Design review of a minibinder against a Bacteroidota ribonuclease inhibitor

Target sequence: MKKIIIEGKNINNIETFYEEVNRVFMLHENWKIAQSLDAFNDMLYGSFGEIKGKEKIQLIWKDMEQNQKSLGFQTTLDFYQTKLKSPEIFNRKFVLSKIDELPNGVGLTFFEIVLEIIADHDNIILIKN

Starting binder sequence: MKYKNVIFPVEYNGKEFTLEASFPEEEPGKPYLASFFDPDEDEYVRVAVRLEGDEVIAKIIKR

Predicted complex (target, then binder):
Amino acid sequence: MKKIIIEGKNINNIETFYEEVNRVFMLHENWKIAQSLDAFNDMLYGSFGEIKGKEKIQLIWKDMEQNQKSLGFQTTLDFYQTKLKSPEIFNRKFVLSKIDELPNGVGLTFFEIVLEIIADHDNIILIKN
Amino acid sequence: MKYKNVIFPVEYNGKEFTLEASFPEEEPGKPYLASFFDPDEDEYVRVAVRLEGDEVIAKIIKR
């Protein structure tokens, strides 16, 4: 079973999350994914990068608990607030609902969104380390 | 490193898709792989994207 190791100590915000993703998943590629959740999800389908199709993967996320905070409430709030600046592209009502859900623990943080994306791939076994 | 968030259109099969992605400001002209989901075809479409000054150059690479 192929092992892919994310070093949580390298992740302090959304930008460094994608930098770590690129370092680990695009290791043998001549280029990198742009910083977008769609690109991340597409990569996990195994069309490019270190994952080949639906092969079984052990994804080891070292220091994962630390990243629950570094990709947590404030990071997620900033992420959605930036989208409010482009209402012609991002539905304002939807974005505001996401912002309103965060303080009560009902809404997903960026960390939790990443976990949901990973969980959609049955061939990937996430290991908290 | 400083990143620029960019929102740009891509035309595919007579439809227009709007993509959002962030790119490093310190590596202008370097291509990055972006993706968008086409719900009509139930598939991801890959795009090679680079920034040249303030211009976004996007080319579909899905076959």

The site on the target, a ribonuclease inhibitor from Bacteroidota, included a loop from Trp31 to Ser36, a helical stretch bearing Asp38, Asn41, Asp42 and Tyr45, and hydrophobic loop residues at Phe48, Ile89 and Phe90. The 63-residue binder met it mainly through beta strands. All structures and binding outcomes here were computed, and none has experimental support. Each trial was built on and compared with the best design so far, called the template.

Trial 1 modified the binder through Ile7Val + Tyr32Met + Leu33Ile, and its predicted affinity fell. Val7 and Ile33 of the binder kept their predecessors' partners, but Met32 lost target Lys32 and retained only target Ala34. Nearby, binder Ser22 lost its backbone hydrogen bond to target Gln35, and binder Phe23 left target Ala34. The fit along the target loop may have loosened, though no single change could be blamed.

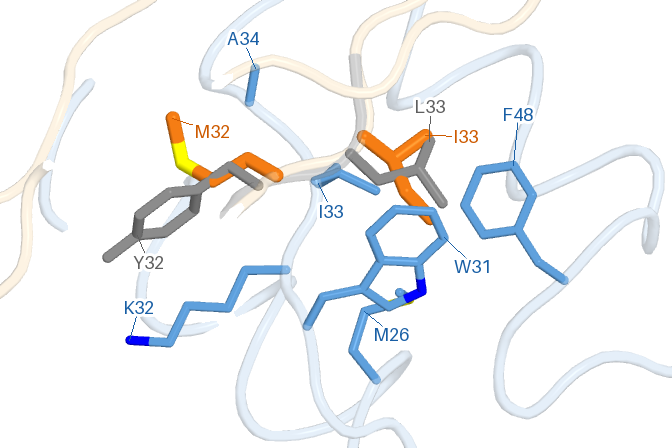
Leu33Ile and Tyr32Met, with old side chains in gray, new ones in orange, and target residues including Trp31, Lys32, Ala34 and Phe48 in blue. In every panel, a dashed line is a polar contact in that particular model; the description keeps to bonds found in a majority of the models.

In trial 2, Pro31Asp + Glu55Lys was expected to strengthen the complex, and the variant became the template. In a binder loop, Pro31 had only grazed target Trp31, whereas Asp31 packed against it. Binder position 55, on the fifth strand, had no lasting target contact before or after. Removing the rigid proline may have let the loop settle against the indole ring, but the changes were never separated.

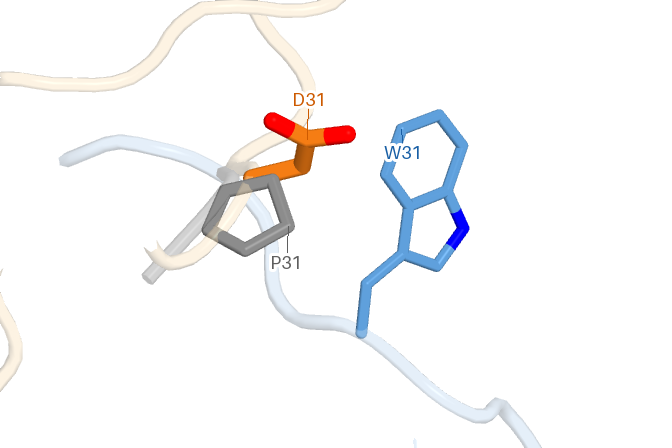
Pro31Asp beside target Trp31.

The binder with Lys15Arg + Pro28Gln + Leu33Ile, in trial 3, was predicted to bind less avidly than the template. Binder positions 15 and 28 stayed out of steady contact, and the new isoleucine on the third strand kept the leucine's partners. Farther off, binder Tyr3 lost its hydrogen bond to target Gln35, and binder Thr18 came away from target Ile89. Which change caused these losses was unclear.

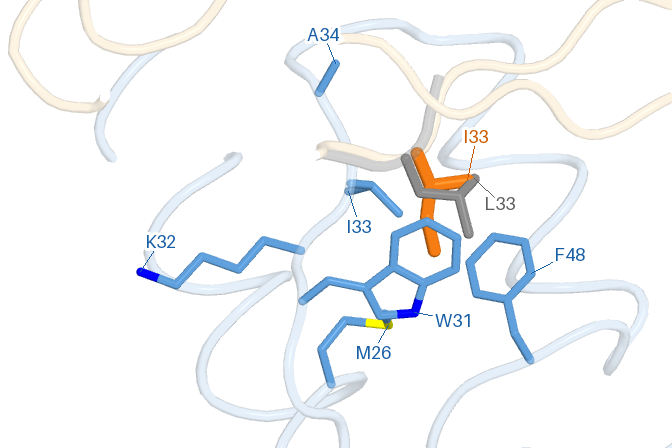
Leu33Ile with target Trp31, Lys32, Ile33, Ala34 and Phe48.

In trial 4, the Ile7Tyr + Ser22Asn + Tyr44Asn variant seemed, as modelled, to bind less strongly than the template. Binder Tyr7 still lay against target Ile89 and Phe90, and binder Asn22 added a hydrogen bond to target Gln35. On the binder's fourth strand, however, Tyr44 had hydrogen-bonded to target Asp38 and Asn41 and packed against these, Asp42 and Tyr45, while the shorter asparagine scarcely reached that helix. Binder Ser35 also traded its hydrogen bond to target Asp42 for one to the backbone of target Asp38. Losing the tyrosine plausibly outweighed any gain.

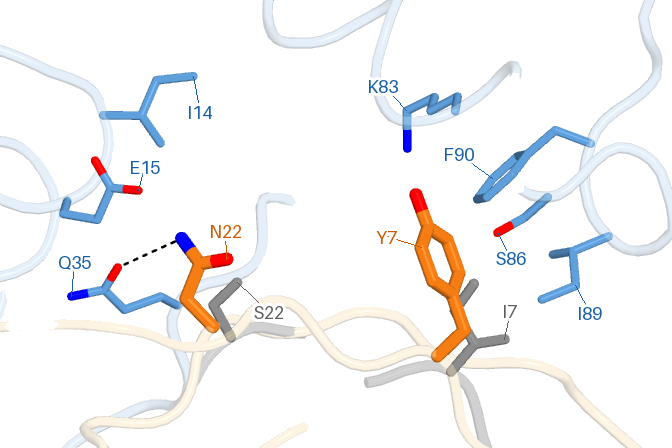
Ile7Tyr and Ser22Asn with target Gln35, Lys83, Ile89 and Phe90.

Predicted affinity after Tyr32Leu, in trial 5, was greatly reduced. On the binder's third strand, leucine still touched target Lys32 and Ala34, but binder Ser22 lost its backbone bond to target Gln35 and binder Phe23 lost target Ala34, as in trial 1. This lone change suggested that the flat ring helped to seat the neighboring strand in a way an aliphatic side chain could not.

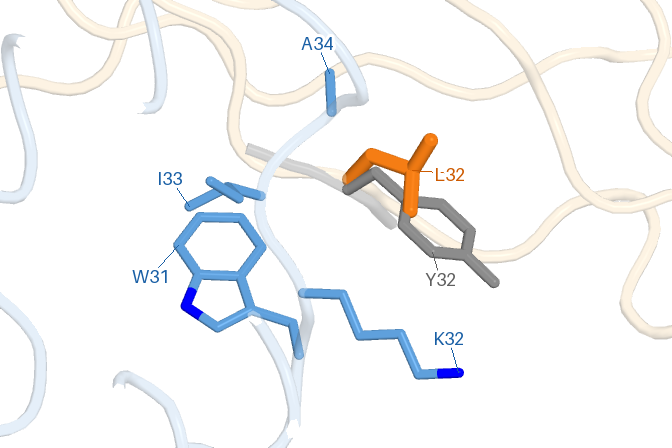
Tyr32Leu beside target residues Trp31 to Ala34.

With Tyr32His in trial 6, computed binding appeared sharply diminished. The histidine kept target Lys32 and Ala34 and added target Ile33. Binder Arg46 gained a hydrogen bond to the backbone of target Gly46, while binder Ala48 lost target Trp31. These contacts did not explain so large a drop, though a smaller, more polar ring may have been a poor substitute for tyrosine's broad face.

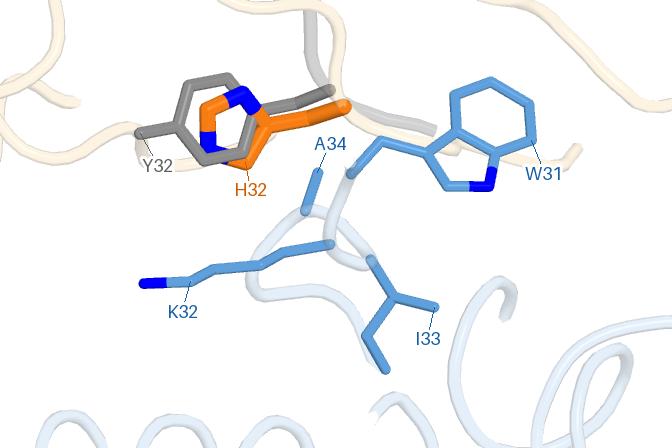
Tyr32His with target Trp31, Lys32, Ile33 and Ala34.

Trial 7 altered the binder through Phe8Trp, and its modelled affinity fell. Neither side chain at this first-strand position engaged the target steadily, yet binder Tyr3, Thr18 and Phe23 lost their packing against target Glu19, Ile89 and Ala34, respectively. The bulkier ring may have acted indirectly by distorting the binder's sheet.

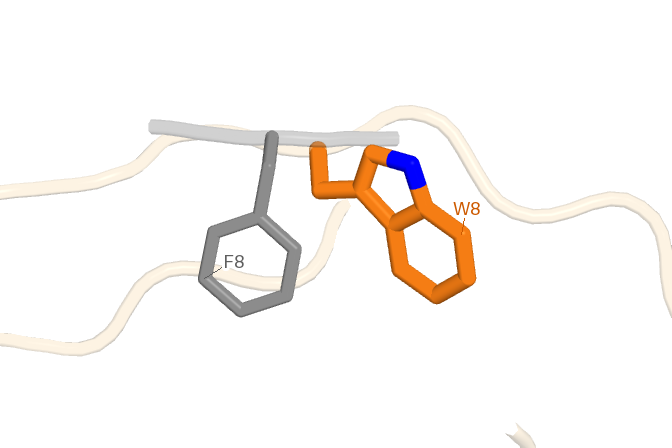
Phe8Trp, with no target residue near enough to be drawn.

In trial 8, Met1Phe + Ala21Ser + Tyr32Ile was expected to weaken the complex severely. In the template, Met1 had brushed target Glu15 and Glu19, Ala21 had skimmed target Ala34 to Ser36, and Tyr32 had rested on target Lys32 and Ala34. The variant could not be placed reliably, so its contacts were unknown. Trials 5 and 6 made the missing tyrosine the leading suspect.

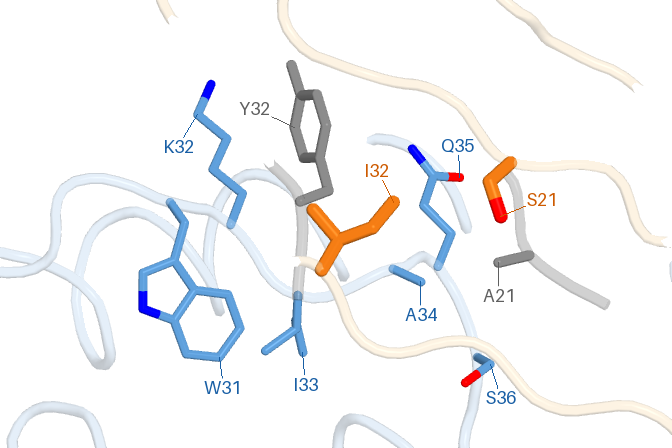
Tyr32Ile and Ala21Ser with target residues Trp31 to Ser36.

The binder with Met1Gln + Ile7Arg + Phe36Leu, in trial 9, was predicted to bind more avidly than the template, and replaced it. On the binder's first strand, Arg7 preserved the packing against target Ile89 and Phe90 and added a hydrogen bond to that isoleucine's backbone. Arginine can suit such a patch, since its aliphatic stem covers hydrophobic surface while its tip reaches a carbonyl. Binder Gln1 hardly touched the target, and binder Leu36 gave up a marginal contact with target Asp38.

Elsewhere, binder Asn5 gained target Phe90, binder Tyr32 gained target Ile33, and binder Lys30 no longer sat near the like charge of target Lys32. Against that, binder Tyr3 lost its hydrogen bond to target Gln35 and binder Thr18 left target Ile89. No change was isolated, so the credit belonged to the set.

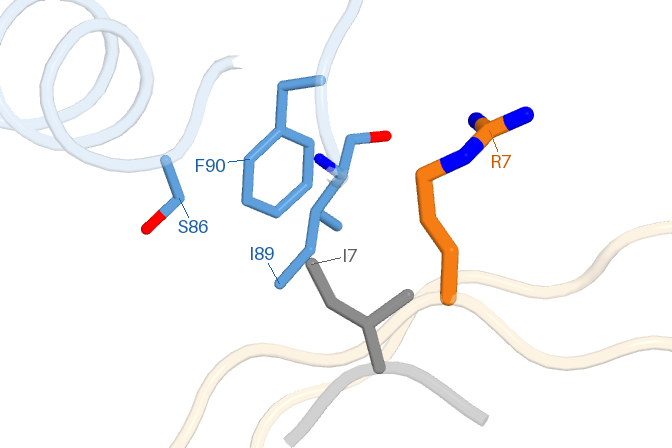
Ile7Arg with target Ser86, Ile89 and Phe90.

In trial 10, the Leu33Ile variant seemed in the prediction to bind less strongly than the template. Both side chains packed against target Trp31, Ile33 and Phe48, with backbone hydrogen bonds to target Lys32 and Ala34. Binder Arg46 even gained contacts with target Trp31 and Ser47, so the contacts did not account for the decline. Isoleucine branches closer to the backbone and perhaps fitted this hydrophobic patch less well, which may also have mattered in trials 1 and 3.

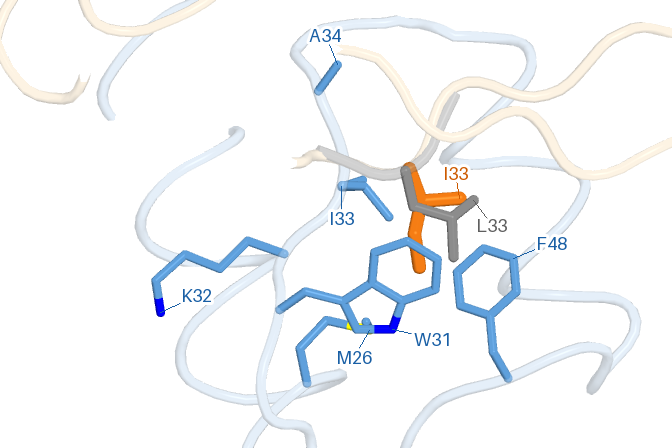
Leu33Ile among target Met26, Trp31, Ile33 and Phe48.

Computed affinity after Ala21Pro + Tyr32His, in trial 11, was much reduced. No dependable binding arrangement emerged to compare with the template, in which Tyr32 had covered target Lys32, Ile33 and Ala34. Histidine had already been costly alone. Proline, lacking a backbone hydrogen-bond donor, may also have disturbed the binder's second strand where it passed target Gln35.

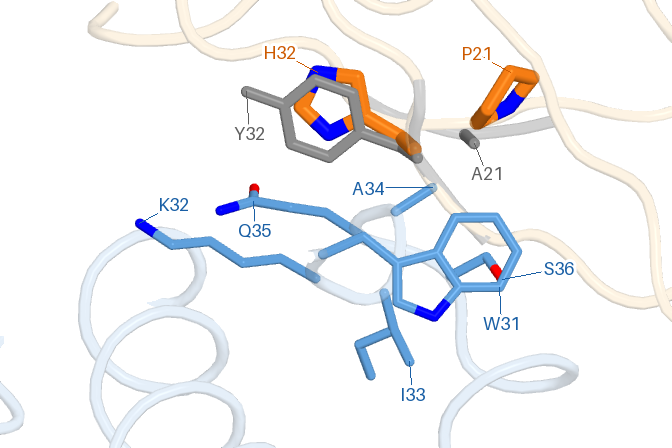
Tyr32His and Ala21Pro, laid onto the earlier design's pose, with target residues Trp31 to Ser36.

In the presence of Phe23Trp + Leu33Gln, in trial 12, predicted binding appeared greatly diminished. Binder Phe23 had leaned on target Ala34, and binder Leu33 on target Trp31, Ile33 and Phe48, but the variant's position was too uncertain to assign contacts. A polar amide probably suited the hydrophobic patch poorly, and the larger tryptophan may have added crowding.

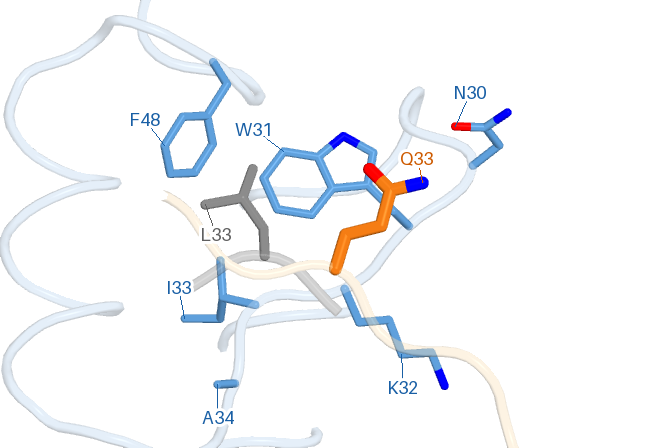
Leu33Gln with target residues Asn30 to Ala34 and Phe48.

Trial 13 modified the binder through Phe23Gln + Leu33Tyr, and its predicted affinity fell steeply. Again there was no trustworthy model of the complex. Tyrosine may have been too large for the leucine's place beside target Trp31 and Phe48, while glutamine removed the ring that had met target Ala34. Either could have been responsible.

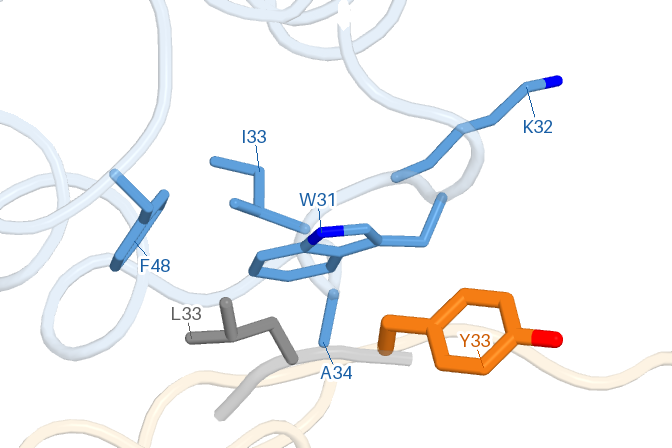
Leu33Tyr with target Trp31, Ile33, Ala34 and Phe48.

In trial 14, Val49Ala was expected to strengthen the complex, and it was carried into the template. Neither residue at this fourth-strand position of the binder held a steady target contact, but binder Tyr3 regained its hydrogen bond to target Gln35. The benefit was presumably indirect, with the smaller side chain allowing the sheet to adjust.

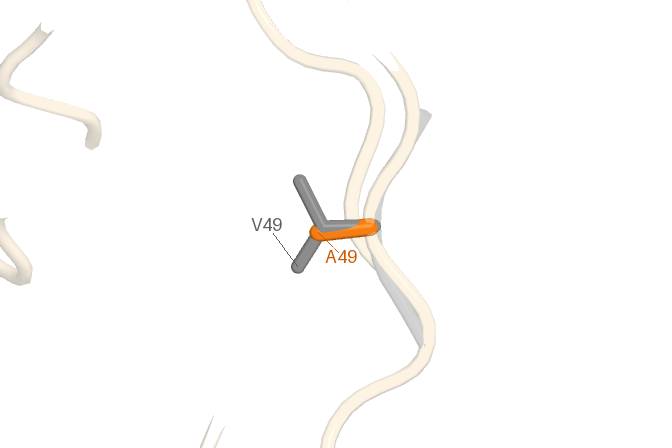
Val49Ala, with no target residue close enough to be shown.

The binder with Tyr44Lys + Arg46Leu, in trial 15, was predicted to bind far less avidly than the template. The changes removed the tyrosine that had spanned the target helix from Asp38 to Tyr45 and the arginine that had lain against target Phe48, and no convincing placement was found. Lysine might have seemed a match for the target's aspartates, but this result and trial 4 suggested a preference for the ring and hydroxyl, although binder Tyr44 was never changed alone.

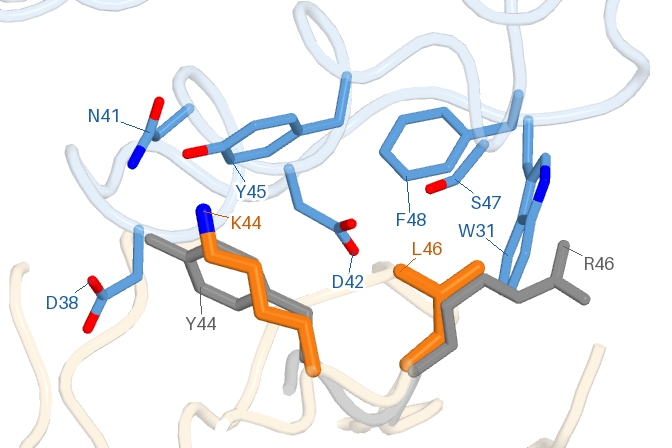
Tyr44Lys and Arg46Leu, laid onto the earlier design's pose, with target Asp38, Asn41, Asp42, Tyr45 and Phe48.

In trial 16, the Asn5Ile + Phe23Leu + Leu33Gln variant seemed, as computed, to bind much less strongly than the template. Binder Ile5 reached target Phe79 as well as Phe90, but binder Leu23 made only glancing contact with target Ala34. Binder Gln33 kept the backbone hydrogen bonds and target Trp31 while losing target Ile33 and Phe48. Binder Ala48 and Ile61 also left target Trp31, and binder Tyr3 stopped packing against target Glu19. Backbone pairing apparently could not make up for the lost hydrophobic packing.

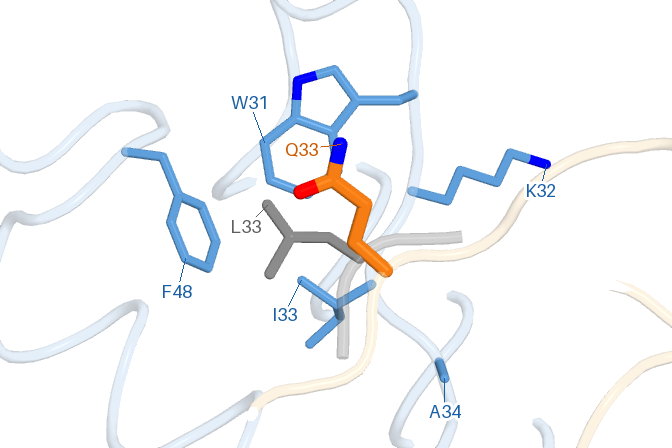
Leu33Gln beside target Trp31, Lys32, Ile33, Ala34 and Phe48.

Modelled affinity after Ala21Gly + Ala48Glu, in trial 17, was sharply reduced. Binder Ala21 had lightly touched target Ala34 to Ser36, and binder Ala48 had sat against target Trp31. The variant's contacts could not be established. Glutamate may have forced charge and bulk against the indole, and glycine may have loosened the binder's second strand.

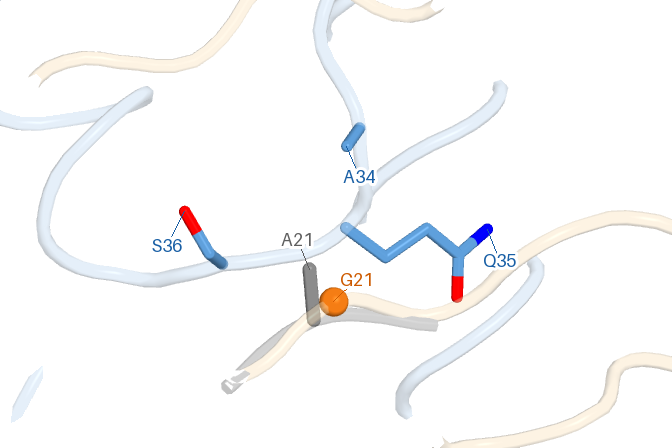
Ala21Gly, laid onto the earlier design's pose, with target Ala34, Gln35 and Ser36.

The best design came from trial 14 and carried Met1Gln + Ile7Arg + Pro31Asp + Phe36Leu + Val49Ala + Glu55Lys. Its predicted binding was far better than that of the starting design, and its interface was modelled with confidence. Binder Arg7 still packed against target Ile89 and Phe90, although its hydrogen bond from trial 9 was not among the final contacts.

Final binder sequence: QKYKNVRFPVEYNGKEFTLEASFPEEEPGKDYLASLFDPDEDEYVRVAARLEGDKVIAKIIKR

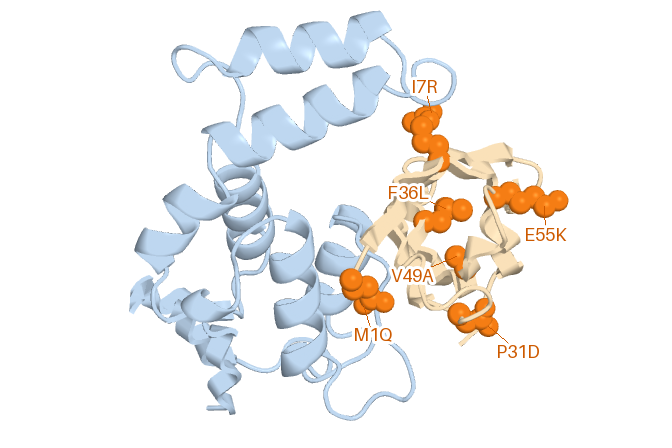
The whole final complex, with the target in pale blue, the binder in pale orange, and side chains that differ from the start as orange spheres.

Overall, the predictions favored a binder that paired its backbone with the target loop, through binder Leu33 to target Lys32 and Ala34 and binder Ser22 to target Gln35, and surrounded that pairing with closely fitting hydrophobic groups. The clearest preferences, supported by single changes, were tyrosine at binder position 32 and leucine at 33. Combined changes pointed less directly to keeping binder Phe23 against target Ala34, a small nonpolar binder residue at 48 against target Trp31, and binder Tyr44 across the acidic helix. Toward the edges, the favored design set Tyr3 against target Glu15, Glu19 and Gln35, formed a salt bridge from Glu20 to target Lys83, and laid a long side chain at position 7 over target Ile89 and Phe90.

The predictions disfavored smaller or aliphatic replacements at binder position 32, isoleucine at 33 and extra bulk at 8. They also went against variants with glutamine or tyrosine at binder position 33, asparagine or lysine at 44, or glutamate at 48, though these came only alongside other changes. What they favored was adjusting the binder's periphery and scaffold while leaving Phe23, Tyr32, Leu33 and Tyr44 in place.